# Designing a minibinder for a Clostridium transcription activator

The target is the effector binding domain of a bacterial transcription activator from Clostridium.

Target sequence: MIEKNQELHYKNLLSFRGNFTEKDMQKKIKKLYKFITDNNLTITGPKISTTYSLTQATIDLEILIPVDKEFKETEQFKFKPELKLINALKSTHKGNPQGFDNTVIEMEKYIQDKKLIPITSLYSVNVMEVTCVEEIDKFHTDIFIAINPNIF

Starting binder: NSSSSSSKILSFISSKLKKLIKSKKLTDEEFFELFKIPEEIKENAKELTDEAIDEIFELVREVLKKHYGKNSFQITLNFFFFLMGILRNII

In silico complex, binder last:
């Protein structure tokens, strides 16, 4: 189900943006978790990701992780005070991640059919409650795309 | 060869993922069983090693390749984040 006029809003984010390949994803994720550990950061919210562009071999990807405090930035790891999308479409994928592509396809079809104009890339939000090991049904991935409100 | 809590958590997750690789069909119930970590293992958890992270990620790729046929970068990333989120909440 696609919900309209939704908001995505998080504060105090660790941002890691770069050009990822299939081969270097593991290395970059390990570097991300090492940075979190080395700076004594606590993850306070869902892991958020967005793809800005694709080539045949690389993905311009940003990973955004809400954290408990500010930290000293590096070239790769930036502090973002806020992520806020308004007037967004939202859809939720529940269950194992393999069905996620269908959720994206349905959103893309909705945008096309309604002739909407996206103003952001797709944001994927891995919503995992802090203690979600006890409540399996709370594992879900939300997708958000902000829409130009002046569509007529 | 390690008897640390991190090694026990890795062994548990690896066993579950390997079972999914052998399964004919990945159901939601089978996927969610990954997140039912015994309490005794949780209380003895230590930080994950680089080797443990590499093994988890490789097993995730095998699960997705077996059941999806074609790895999506985003699906693989989402799967990895779910697992790592569970492990870090324990630690």
């Amino acid at each position: 189900m696609i919900e309209k006029n939704q908001e995505l809003h998080y504060k105090n984010l660790l941002s890691f943006r770069g050009n990822f390949t299939e081969k270097d994803m593991q290395k970059k994720i390990k570097k991300l978790y090492k940075f979190i550990t080395d700076n004594n950061l606590t993850i306070t919210g869902p892991k958020i990701s967005t793809t800005y562009s694709l080539t045949q071999a690389t993905i311009d990807l940003e990973i955004l992780i809400p954290v408990d405090k500010e930290f000293k930035e590096t070239e790769q790891f930036k502090f973002k005070p806020e992520l806020k999308l308004i007037n967004a479409l939202k859809s939720t994928h529940k269950g194992n991640p393999q069905g996620f592509d269908n959720t994206v396809i349905e959103m893309e079809k909705y945008i096309q059919d309604k002739k909407l104009i996206p103003i952001t890339s797709l944001y994927s939000v891995n919503v995992m409650e802090v203690t979600c090991v006890e409540e399996i049904d709370k594992f879900h991935t939300d997708i958000f795309i902000a829409i130009n409100p002046n569509i007529f | 060869n390690s008897s640390s809590s991190s090694s026990k958590i890795l062994s548990f997750i690896s066993s579950k993922l390997k079972k999914l690789i052998k399964s004919k069909k990945l159901t939601d119930e089978e996927f969610f069983e990954l997140f039912k970590i015994p309490e005794e293992i949780k209380e003895n958890a230590k930080e994950l090693t680089d080797e443990a992270i590499d093994e988890i990620f490789e097993l995730v790729r095998e699960v997705l390749k077996k059941h999806y046929g074609k790895n999506s970068f985003q699906i693989t990333l989402n799967f990895f984040f779910f697992l790592m989120g569970i492990l870090r909440n324990i630690i």

All structures and binding outcomes here are computed predictions, not laboratory measurements.

## R88→Y

Binder R88, in helix 4, lies against target Y33. What happens with an aromatic ring in its place?

Predicted binding is essentially unchanged, so the starting design remains the template for the next replacement. Tyrosine also meets Y33, suggesting that either side chain can cover this ring.

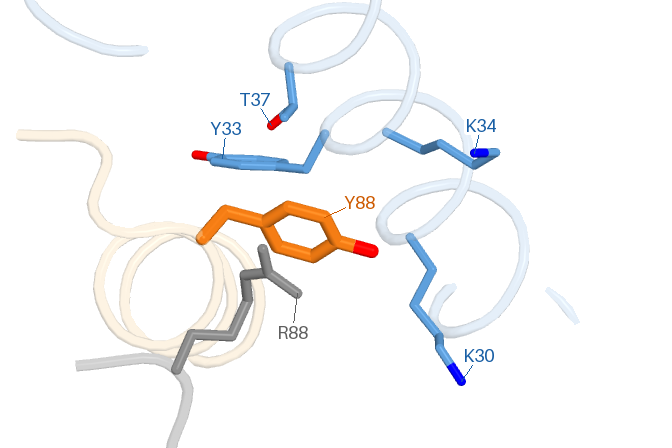
R88→Y near target K30, Y33, K34 and T37, with the old side chain gray, the new one orange and target residues blue. Here and below, any dashes link polar atoms that lie close in one sampled model; the description keeps to bonds found in a majority of the models.

## F73→L

Binder F73, in helix 4, touches target F20, T21, M25 and I59. Can leucine do the same job?

The candidate is predicted to bind worse and is set aside. Leucine keeps most of these neighbors and adds target E22 and T58, but loses F20. This largely nonpolar patch probably suits a broad ring better.

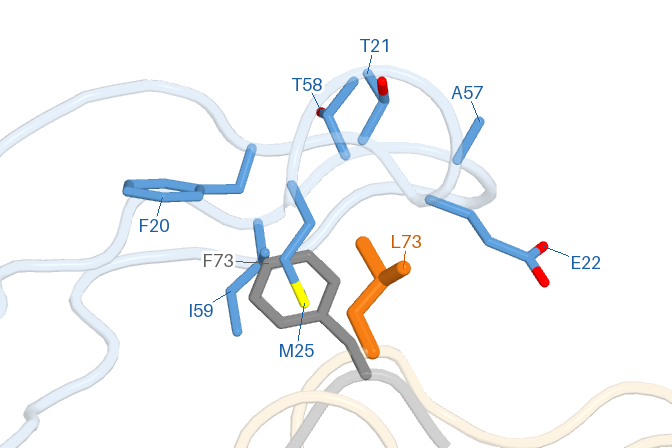
F73→L with target F20, T21, M25 and I59.

## R61→V

From helix 3, binder R61 hydrogen-bonds to the backbone of target E22. How does a short, nonpolar valine compare?

The prediction hardly moves, and the template keeps R61. Valine makes no lasting target contact, so that hydrogen bond appears dispensable.

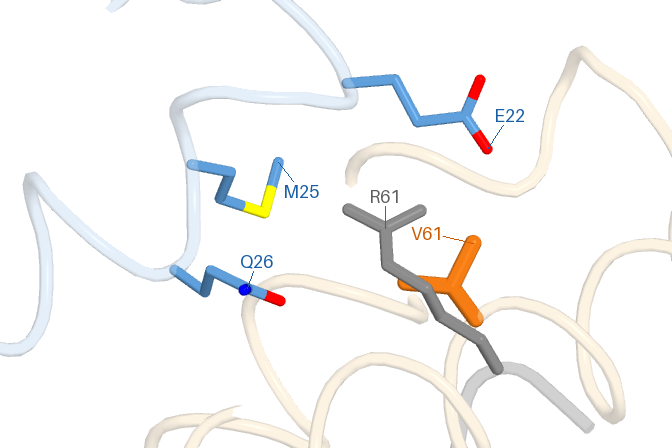
R61→V beside target E22, M25 and Q26.

## F73→R

Back at binder F73, what if a long, charged arginine faces the patch around target F20, M25 and I59?

The result is a predicted loss, and F73 stays. Arginine hydrogen-bonds to the backbone of target T55, Q56 and A57, giving up the ring's contacts. The new bonds apparently cannot make up for the lost hydrophobic packing.

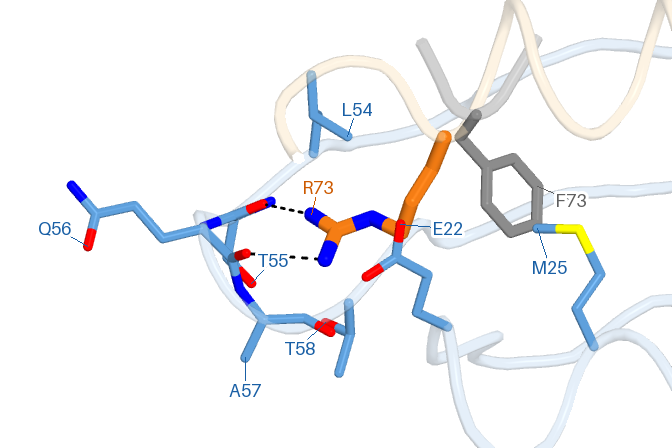
F73→R with target M25, T55, Q56 and A57.

## G85→D

Binder G85, in helix 4, only grazes target K47 and M128. What does an acidic side chain do here?

It brings a predicted gain, and this candidate becomes the template. Aspartate forms a salt bridge with K47 and rests against M128. The likely benefit is an opposite charge beside the lysine, where glycine had no side chain to offer.

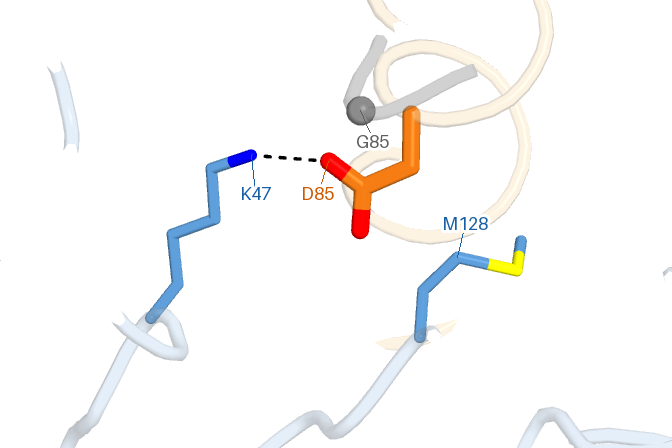
G85→D with target K47 and M128.

## F80→Y

Binder F80, also in helix 4, contacts target I29. Does adding a hydroxyl to the ring matter?

Predicted binding stays level, and the template is unchanged. Tyrosine touches target M25 and Q26 as well as I29, but wider contact does not by itself mean a better design.

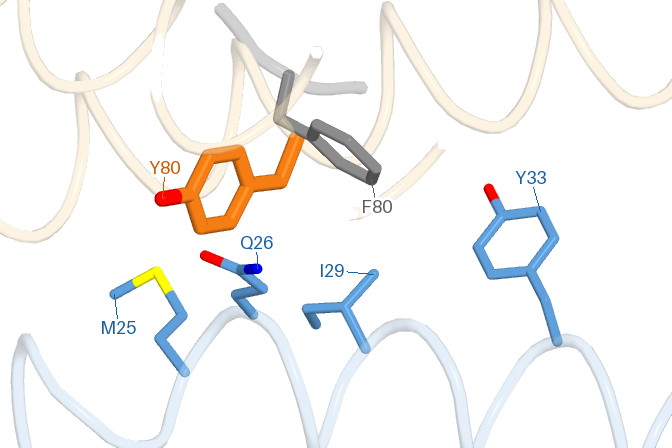
F80→Y with target M25, Q26 and I29.

## F81→L

In helix 4, binder F81 sits among target Y33, K47, I63 and N126. How does the smaller leucine fare?

The two are predicted to bind about equally, and F81 is kept. Leucine retains only the K47 contact, which suggests that this site does not strictly need a ring.

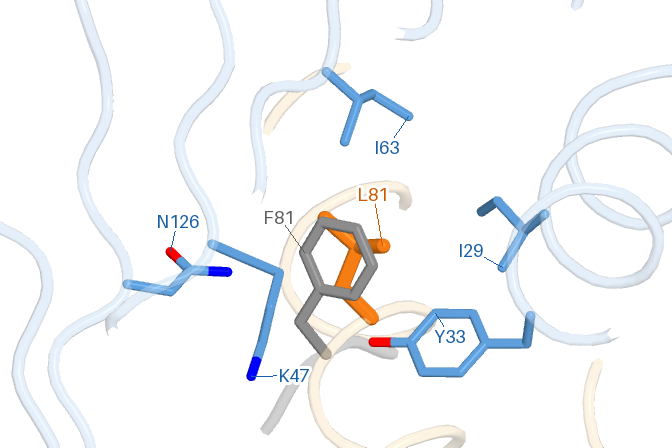
F81→L among target Y33, K47, I63 and N126.

## I37→V

Binder I37, in helix 2, just brushes target V133. What comes of trimming it by one carbon?

There is no appreciable predicted change, so I37 remains. Valine has no persistent target contact, and the original touch probably contributed little.

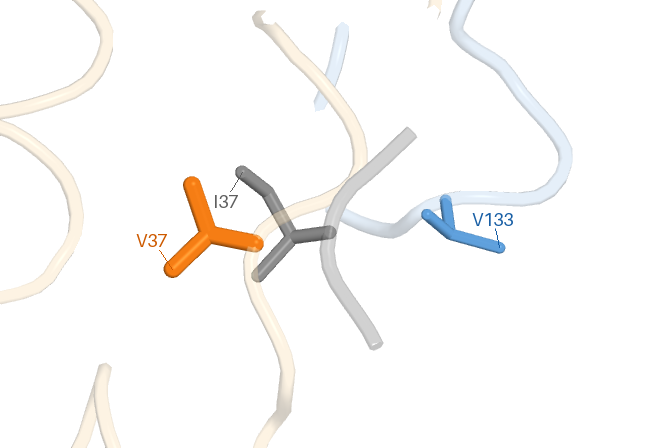
I37→V near target V133.

## S72→A, F80→Y and F82→Y

These replacements all lie in binder helix 4. S72 has no stable target contact, F80 touches target I29, and F82 meets target M128, I136 and F139. What do they do together?

This candidate is predicted to bind better, and all three enter the template. The binder shifts on the target. A72 still makes no steady contact, Y80 adds target M25 and Q26, and Y82 keeps only M128, while binder F32 reaches target V130 and T131.

The new placement may explain the gain, but no single replacement can be credited. F80→Y alone was neutral, and the other two are untested separately.

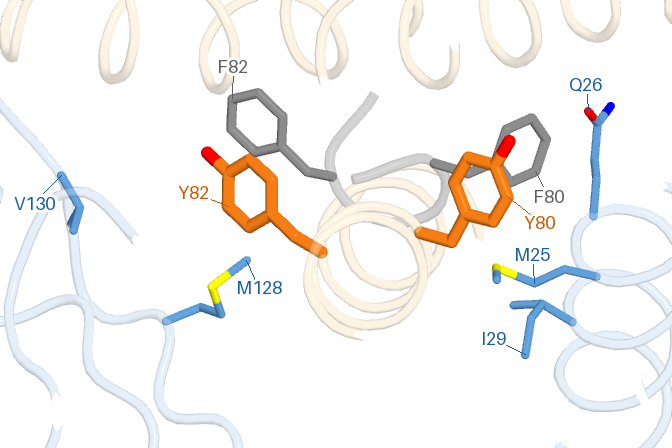
F82→Y and F80→Y with target M25, Q26, I29, M128 and V130.

## Q74→H

Binder Q74, in helix 4, hydrogen-bonds to target S49. Can histidine, another polar residue, stand in?

A predicted loss follows, so the template retains Q74. Histidine leans against target F100 and drops the S49 bond. Glutamine's flexible amide is probably better placed to reach the serine.

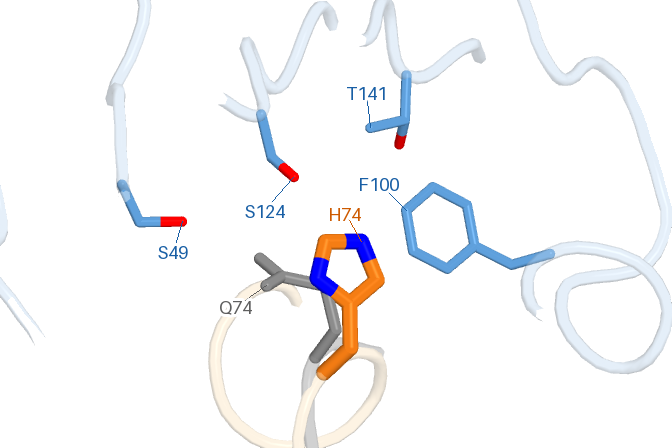
Q74→H with target S49 and F100.

## F81→W

Binder F81 now contacts target Y33, K47 and I63, with a backbone hydrogen bond to Y33. What does the larger tryptophan do?

The candidate is predicted to bind far worse and is dropped. Tryptophan adds contacts with target I29 and N126, but the backbone bond disappears and the binder shifts. The rigid double ring may be too bulky to fit without disturbing the rest of the interface.

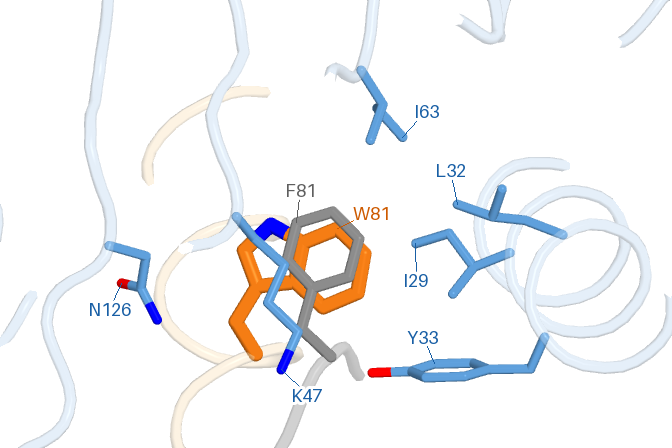
F81→W among target I29, Y33, K47, I63 and N126.

## T27→H

Binder T27 sits in a loop, in faint contact with target N96. How does histidine behave there?

The outcome is a predicted loss, and T27 stays. Histidine touches N96 just as faintly. Nearby binder F31 and F32 change partners, but the contacts offer no clear explanation.

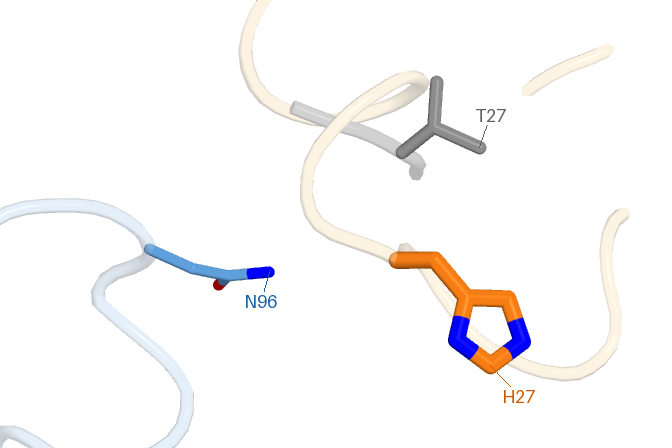
T27→H beside target N96.

## K65→R

Binder K65, in helix 3, forms a salt bridge with target E22. Does it matter which basic residue supplies the charge?

Predicted binding holds steady, and the template keeps lysine. Arginine makes the same bridge, so the two seem interchangeable here.

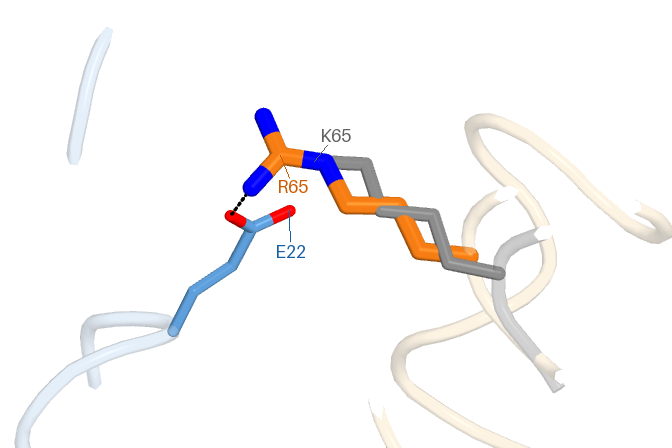
K65→R with target E22.

## F31→N

In helix 2, binder F31 covers target N96, P97, I136 and F139. What if it becomes a small, polar asparagine?

The prediction is about the same, and F31 is retained. Asparagine hydrogen-bonds to target Q98, while binder F35 picks up P97 and I136. That neighboring ring may compensate for the missing one.

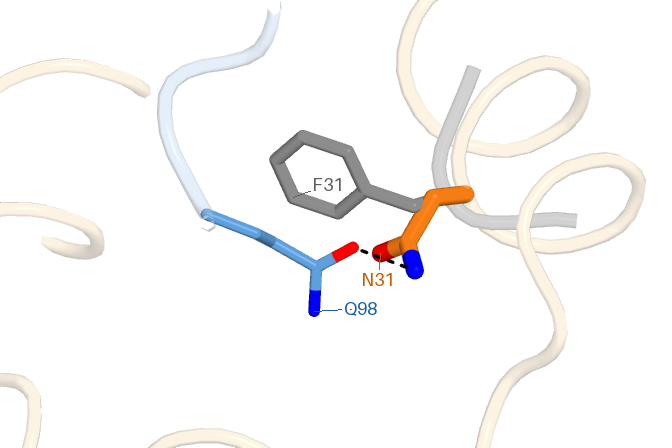
F31→N with target Q98.

## F57→M

Binder F57, in helix 3, rests against target Q26. How does a flexible methionine compare?

Methionine gives a predicted gain and joins the template. It still touches Q26, and binder D54 gains a backbone hydrogen bond to that same residue. A slimmer side chain may let the helix settle more closely.

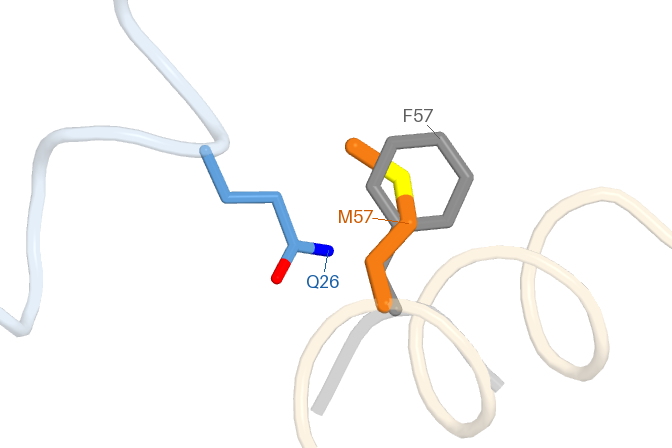
F57→M beside target Q26.

## D54→Y, K65→Y and F81→S

In helix 3, binder D54 hydrogen-bonds to target Q26 and forms a salt bridge with K30, while binder K65 pairs with target E22. Binder F81 contacts target Y33, K47 and I63. What follows from replacing all three?

The predicted loss is large, and none is adopted. The binder shifts, Y54 has no steady target contact, and Y65 touches E22 without a salt bridge. S81 hydrogen-bonds to Y33 but leaves K47 and I63. Lost charge pairing and lost packing could both contribute, and their effects cannot be separated.

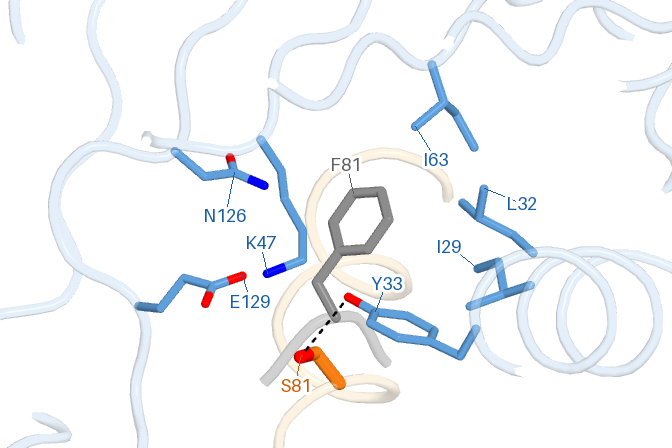
F81→S among target Y33, K47 and I63.

## F81→W alongside M57

The template now carries M57, with binder F81 still against target Y33, K47 and I63. How does tryptophan fare in this setting?

Again the candidate is predicted to bind far worse, and F81 stays. Tryptophan additionally reaches target I29, L32 and I65, but binder D54 loses its bonds to target Q26 and K30. Extra bulk here plausibly comes at the expense of helix 3's contacts.

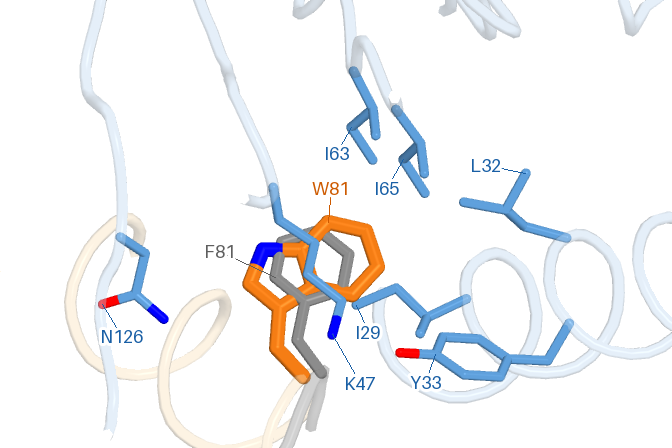
F81→W with target I29, L32, Y33, K47, I63 and I65.

## F81→M

What if methionine takes over from binder F81 against target Y33, K47 and I63?

There is neither a predicted gain nor a loss, so the template stands. Methionine keeps those neighbors, adds target I29 and makes a backbone hydrogen bond to Y33. Like leucine, it probably supplies a nonpolar surface without crowding the site.

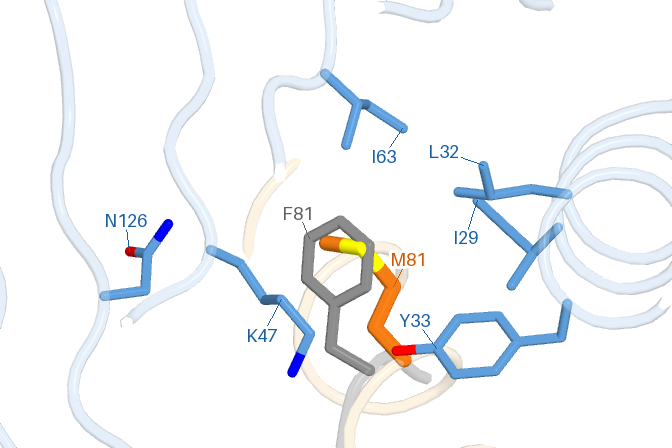
F81→M among target I29, Y33, K47 and I63.

## What this target wants from a binder

The best design carries F57→M, S72→A, F80→Y, F82→Y and G85→D. It is predicted to bind far better than the starting binder, with a confidently modelled interface.

Final binder: NSSSSSSKILSFISSKLKKLIKSKKLTDEEFFELFKIPEEIKENAKELTDEAIDEIMELVREVLKKHYGKNAFQITLNFYFYLMDILRNII

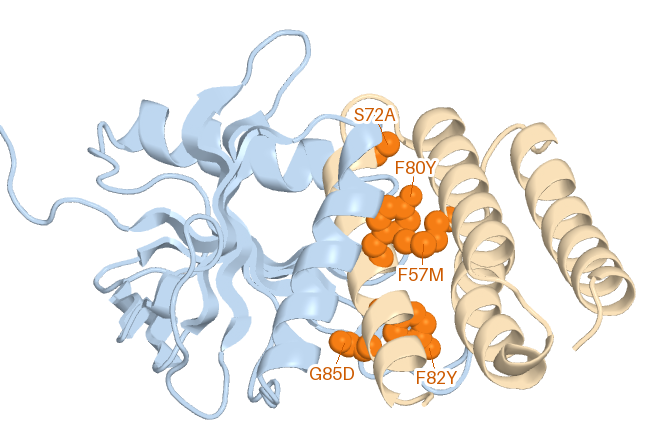
The final complex, with the target pale blue, the binder pale orange and side chains that differ from the start as orange spheres.

Binder helix 4 carries much of the interface. The predictions favor phenylalanine at binder position 73 against target F20, M25 and I59, glutamine at 74 to bond with target S49, and aspartate at 85 to pair with target K47. Binder position 81 suits a medium-sized hydrophobic residue, whether phenylalanine, leucine or methionine. A72, Y80 and Y82 are supported only as a group.

In binder helix 3, the predictions prefer methionine to phenylalanine at 57, beside target Q26. D54 and a basic residue at 65 complement target K30 and E22, though their individual importance is unresolved. In binder helix 2, F31, F32 and F35 cover target loop residues including P97, M128, V130 and F139. Binder positions 31, 37, 61 and 88 each tolerate the replacement tried.

The predictions argue against tryptophan at binder position 81, leucine or arginine at 73, histidine at 27 or 74, and the combination of Y54, Y65 and S81. Overall, they favor side chains matched to their site in size and charge over those that simply touch more of the target.